User: The target is the molybdopterin synthase sulfur carrier subunit: MRILYFAWLRQRTGTGMEQVTLPEQVQTVGDLVEWLRTRSPGHARAFAELKTVRAAVNQTYVKLDHSVADGDEVAFFPPVTGG

The starting binder is a nanobody, numbered sequentially along its chain: DVQLVESGGGLVQPGGSLRLSCAASGFTFSIDRMGWFRQAPGKEREFIGSIFVAEGITFYAVSEKGRFTISRDNSKNTLYLQMNSLRPEDTAVYYCAASIEDDGDYTSYWGQGTLVTVSS

All structures and binding effects here are computed, not measured.

Does changing the binder's arginine 33 to tyrosine, serine 99 to methionine and glycine 104 to tryptophan help or hurt?

Expert: It is predicted to hurt badly. The binder's Arg33, in CDR1, hydrogen-bonds to the backbone of target Pro78 and Pro79 and rests against Val80, while the two CDR3 positions make no steady contact. The mutant cannot be placed reliably, and no single change can be blamed. The start remains the baseline.

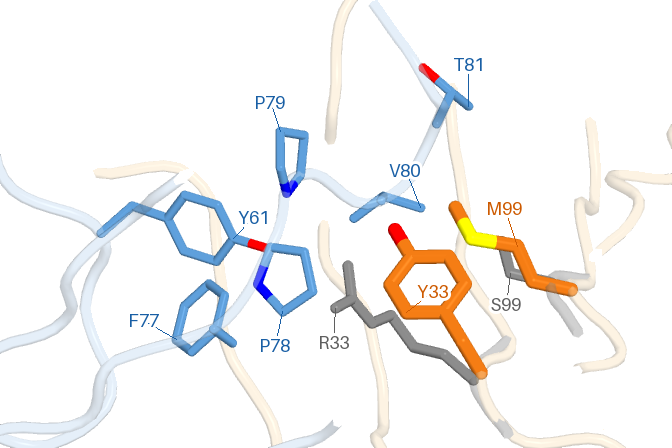
Arginine 33 to tyrosine and serine 99 to methionine, overlaid on the earlier pose, with old side chains gray, new ones orange and target residues, including Pro78 and Val80, blue. Each close-up shows one of several predicted models, with close polar atoms joined by dashes; some don't hold up in repeat predictions, and the text doesn't count them.

User: Is the mutant with phenylalanine 59 to leucine, glutamate 101 to alanine and tyrosine 106 to threonine worth pursuing?

Expert: No, it is predicted to bind worse, and its pose is uncertain. Phe59 in CDR2 covers target Phe6, Ala56, Gln59, Tyr61, Ala75 and Phe77. The other two residues only graze the target, so losing that ring is the likeliest cause.

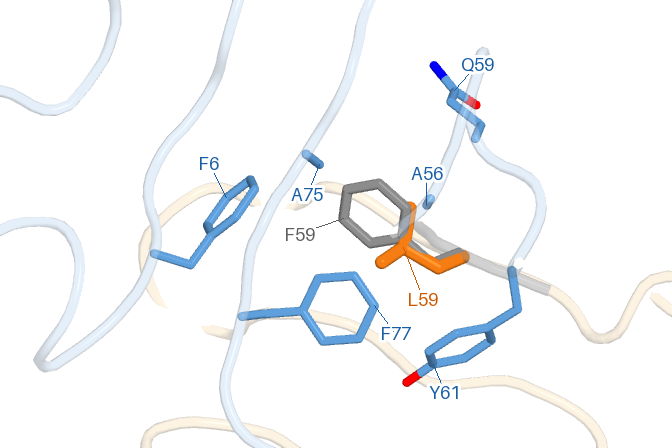
Phenylalanine 59 to leucine, beside target Phe6, Tyr61 and Phe77.

User: Does phenylalanine 59 to serine, with tyrosine 106 to methionine, hurt binding?

Expert: Yes, predicted binding falls sharply, with no dependable pose. A small, polar serine probably cannot cover the largely hydrophobic patch under the binder's Phe59, though this mutant does not separate the changes.

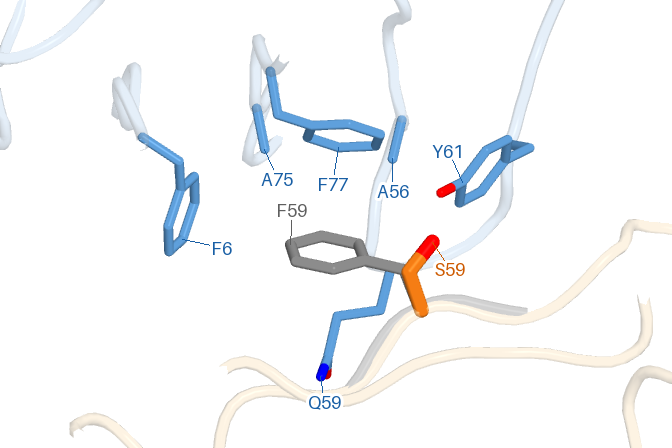
Phenylalanine 59 to serine, overlaid on the earlier pose near target Phe6, Tyr61 and Phe77.

User: Is binding better after phenylalanine 52 to leucine?

Expert: No, it is predicted to be far worse. Phe52 in CDR2 lies against target Phe6 and Phe77. The mutant's placement is unclear, but leucine is also hydrophobic, which suggests that the ring's shape matters.

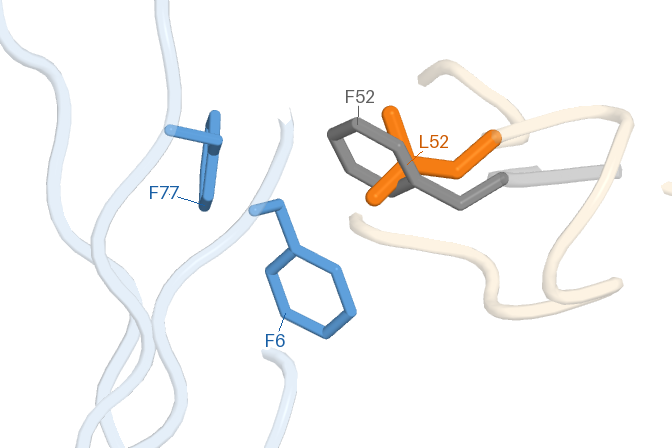
Phenylalanine 52 to leucine, beside target Phe6 and Phe77.

User: Is arginine 33 to glutamine, with serine 99 to alanine and glutamate 101 to tyrosine, an upgrade?

Expert: Yes, a large predicted upgrade. Where the binder's Glu101 only brushes target Gln11, Tyr101 hydrogen-bonds to it and packs against Ala7 and Trp8. Binder Ala99 gains contact with target Val80, and Gln33 keeps the bond to target Pro78 but not Pro79. The added packing plausibly explains the gain, and all three changes enter the baseline.

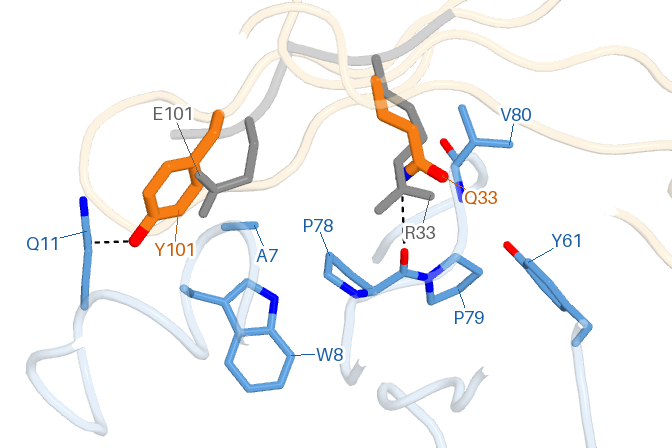
Arginine 33 to glutamine and glutamate 101 to tyrosine, near target Trp8, Gln11 and Pro78.

User: Does phenylalanine 52 to tryptophan help or hurt?

Expert: It hurts predicted binding greatly and leaves the pose unresolved. Tryptophan is aromatic too, but may be too bulky for the spot against target Phe6 and Phe77.

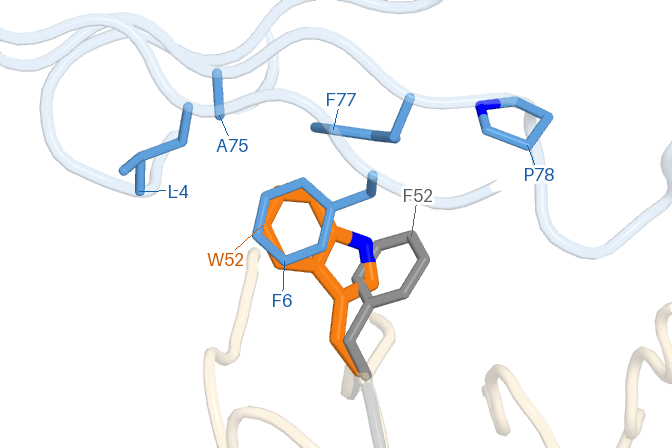
Phenylalanine 52 to tryptophan, overlaid on the earlier pose near target Phe6 and Phe77.

User: Is tyrosine 106 to methionine worth pursuing alone?

Expert: Yes, it is predicted to bind better and joins the baseline. This CDR3 position moves from target Ala7 and Pro78 to Pro79 and Thr81. Binder Tyr101 gains a hydrogen bond to the target's Pro79 backbone, and binder Asp103 a salt bridge with target Arg12, so flexible methionine may let the loop settle. This also points to serine 59 as the problem in the earlier pairing.

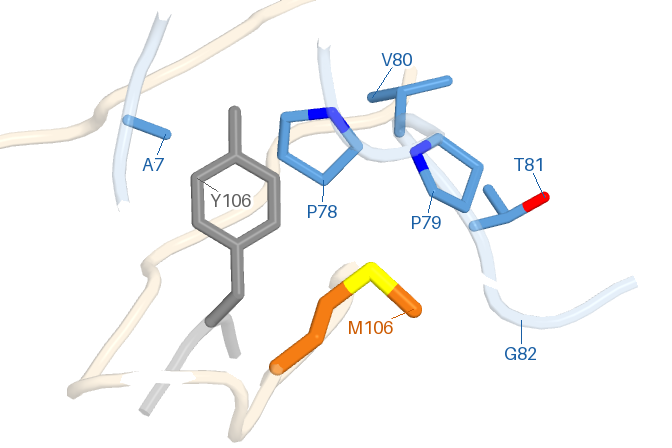
Tyrosine 106 to methionine, near target Pro78, Pro79 and Thr81.

User: Does combining phenylalanine 52 to tyrosine, aspartate 105 to isoleucine and methionine 106 to phenylalanine hurt?

Expert: Yes, predicted binding drops steeply, and no reliable pose emerges. Binder Asp105 only skims target Trp8, whereas Phe52 and Met106 both sit firmly against the target. A buried hydroxyl at 52 or a rigid ring at 106 could be responsible.

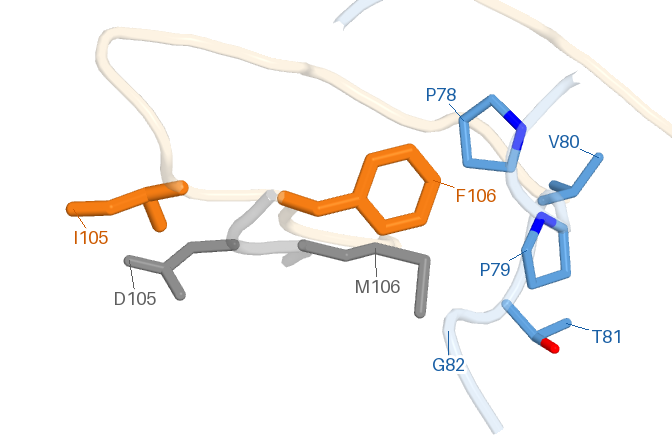
Methionine 106 to phenylalanine and aspartate 105 to isoleucine, with target Pro78 through Gly82.

User: Is binding better after glutamine 33 to glutamate and methionine 106 to tyrosine?

Expert: No, it is computed to be much worse, with an uncertain pose. Tyrosine undoes the earlier gain at 106. Charged glutamate probably adds to the loss, since it cannot donate glutamine's hydrogen bond to the backbone of target Pro78.

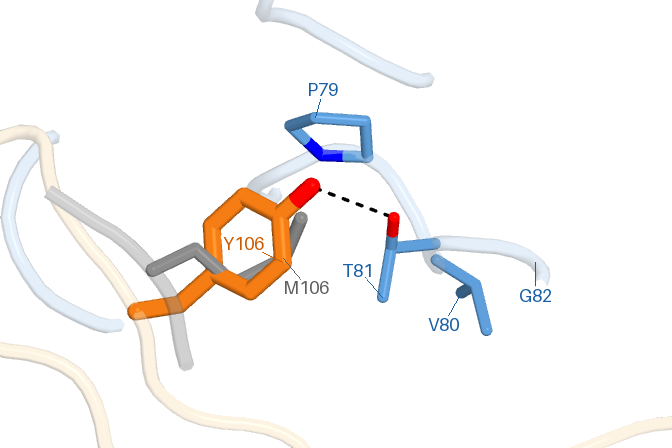
Methionine 106 to tyrosine, beside target Pro79 through Gly82.

User: Is glutamine 33 to arginine, with tyrosine 101 to aspartate and glycine 104 to aspartate, an upgrade?

Expert: No, a large predicted downgrade. Binder Asp101 still meets target Ala7 and Trp8 but loses Pro78 and Pro79, although Arg33 picks up a bond to the latter. The salt bridge with target Arg12 merely passes from binder Asp103 to Asp104. The binder's Ala99 and Met106 also lose packing, suggesting a poorer CDR3 fit.

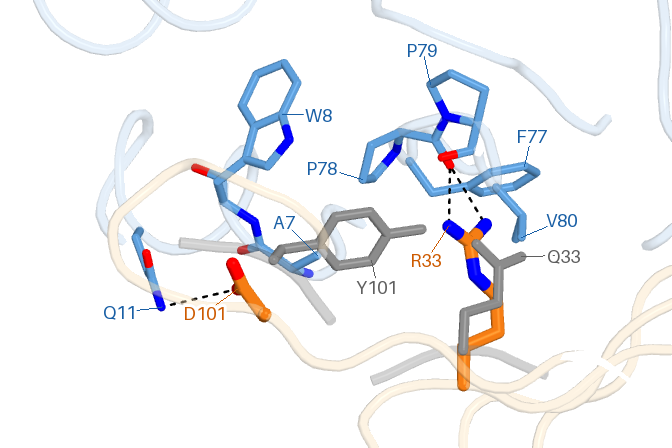
Glutamine 33 to arginine and tyrosine 101 to aspartate, near target Trp8, Pro78 and Pro79.

User: Does tyrosine 101 to phenylalanine help or hurt?

Expert: It hurts, in the prediction. The ring still contacts target Ala7, Trp8 and Pro78, but the hydrogen bond to the Pro79 backbone disappears, implying that the hydroxyl contributes.

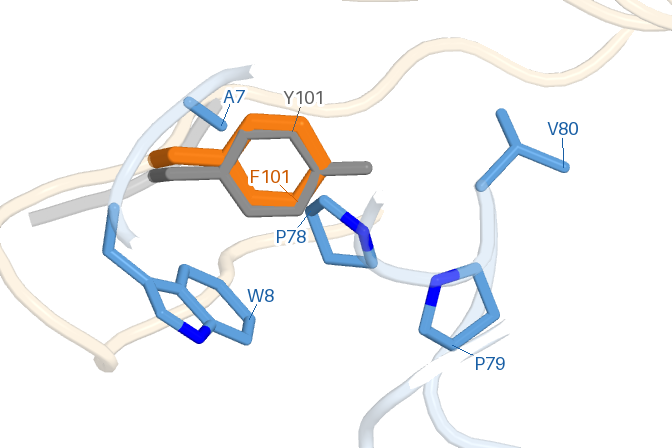
Tyrosine 101 to phenylalanine, near target Ala7, Trp8 and Pro79.

User: Is glutamine 33 to arginine with isoleucine 57 to tryptophan worth pursuing?

Expert: Yes, it is expected to bind better, and both changes enter the baseline. In CDR2, Ile57 touches only target Phe6, whereas Trp57 also reaches target Leu4, Gln59 and Ala75 and hydrogen-bonds to Glu73. Binder Phe59 gives up some of that surface. Arg33 simply repeats glutamine's contacts, so tryptophan is the likelier contributor, though it is not tested alone.

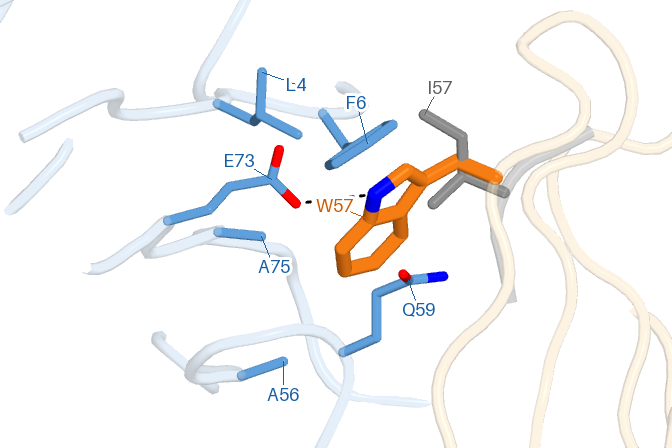
Isoleucine 57 to tryptophan, near target Leu4, Phe6 and Glu73.

User: Does arginine 33 to lysine, with aspartate 103 to tyrosine, hurt binding?

Expert: Yes, the predicted loss is large. Binder Lys33 keeps arginine's contacts and adds a bond to target Tyr61, but Tyr103 forfeits the salt bridge with target Arg12. Binder Trp57 also loses its bond to target Glu73. Either change could be at fault.

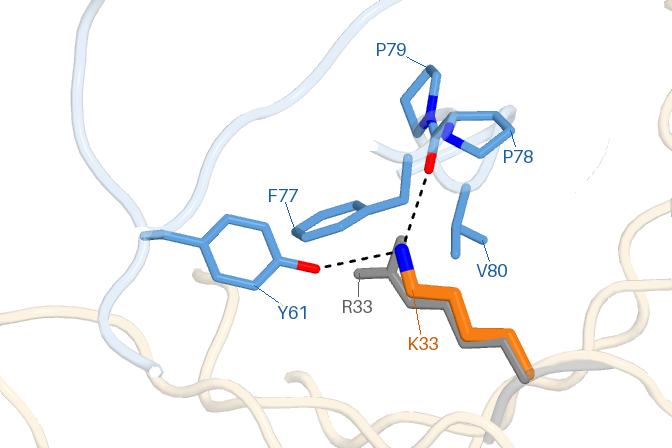
Arginine 33 to lysine, near target Tyr61, Pro78 and Val80.

User: Is binding better after alanine 97 to leucine, tyrosine 101 to leucine and aspartate 103 to glycine?

Expert: No, predicted binding is about the same, so the baseline stays. Binder Leu101 keeps target Ala7 and Trp8 but loses the backbone bonds, and Gly103 drops the salt bridge. New packing of Leu97, in CDR3, against target Val80 may compensate.

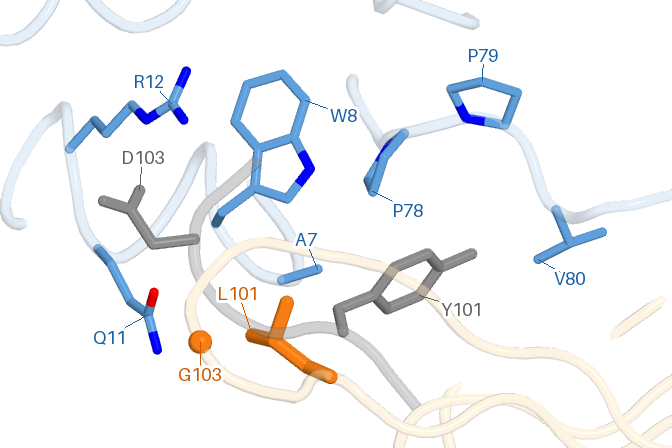
Tyrosine 101 to leucine and aspartate 103 to glycine, near target Trp8 and Arg12.

User: Is arginine 33 to lysine alone an upgrade?

Expert: No, a large predicted downgrade, even with binder Asp103 intact. Lysine again holds target Pro78 and Val80 and bonds to Tyr61, so its own contacts do not explain the drop. Binder Trp57 and Lys65 lose their bonds to target Glu73 and Thr60, hinting at a wider shift.

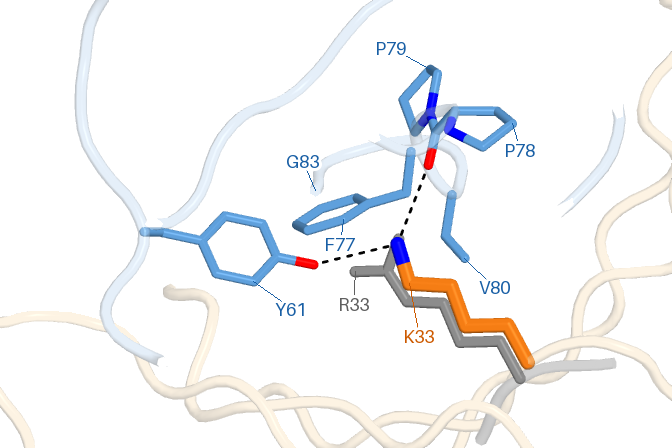
Arginine 33 to lysine, with target Tyr61 and Phe77 through Val80.

User: Does aspartate 105 to tyrosine help or hurt?

Expert: It hurts modelled binding. Asp105 in CDR3 only grazes target Trp8, and tyrosine finds no steady partner. The cost may be indirect, as binder Phe37, Lys65 and Tyr101 lose contacts with target Val80, Thr60 and Pro78, respectively.

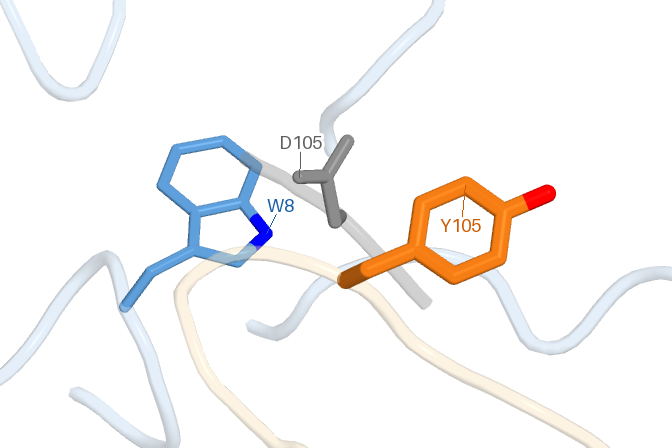
Aspartate 105 to tyrosine, with target Trp8.

User: Is the mutant with phenylalanine 52 to methionine, threonine 58 to asparagine and serine 108 to tyrosine worth pursuing?

Expert: No, it is predicted to bind far worse. Binder Met52 retains the ring's partners, Asn58 adds a bond to target Gln59, and Tyr108 spreads along target Pro79 through Gly82, where serine hardly reaches. However, binder Tyr101 loses packing and its bond to target Pro79. The tyrosines may compete, or methionine may replace the ring poorly.

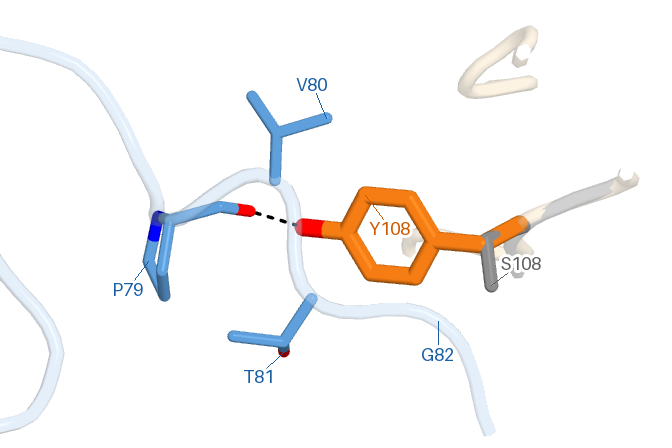
Serine 108 to tyrosine, beside target Pro79 through Gly82.

User: Does phenylalanine 52 to isoleucine hurt binding?

Expert: Yes, severely, by prediction. Isoleucine keeps target Phe6 but loses Phe77, and polar links to target Arg12, Gln59 and Glu73 disappear elsewhere. A shorter, branched side chain apparently cannot bridge both rings.

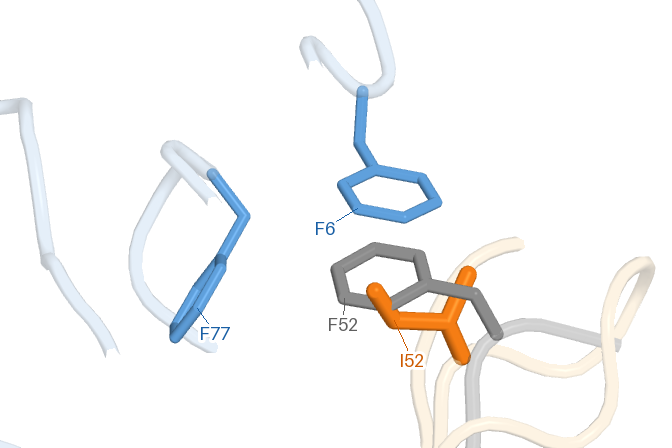
Phenylalanine 52 to isoleucine, beside target Phe6 and Phe77.

User: Which design comes out best?

Expert: The one carrying isoleucine 57 to tryptophan, serine 99 to alanine, glutamate 101 to tyrosine and tyrosine 106 to methionine, with arginine restored at 33. It has a confidently modelled interface and is predicted to bind far better than the start.

Its sequence is: DVQLVESGGGLVQPGGSLRLSCAASGFTFSIDRMGWFRQAPGKEREFIGSIFVAEGWTFYAVSEKGRFTISRDNSKNTLYLQMNSLRPEDTAVYYCAAAIYDDGDMTSYWGQGTLVTVSS

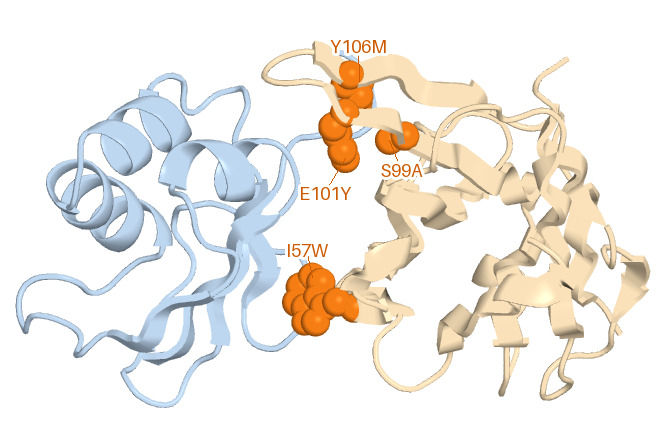
The whole final complex, with the target pale blue, the binder pale orange and side chains that differ from the start as orange spheres.

User: What does this target want from a binder?

Expert: The predictions favor an aromatic CDR2 over the target's strands around Phe6 and Phe77: phenylalanine at 52, and probably tryptophan at 57 and phenylalanine at 59. Beside them, binder Thr58 and Tyr60 supply backbone hydrogen bonds.

Along the target's Pro78 to Thr81 loop, they favor hydrogen-bond donors and hydrophobic packing: arginine or glutamine at 33, flexible methionine at 106, and tyrosine at 101, whose ring also reaches target Trp8. Binder Asp103 pairs with target Arg12, though one combination drops both it and Tyr101 without a clear predicted cost.

The predictions argue against lysine at 33, phenylalanine at 101, tyrosine at 105 and every mutant that replaces binder Phe52. Even conservative changes can be costly here, and extra contacts do not guarantee better predicted binding.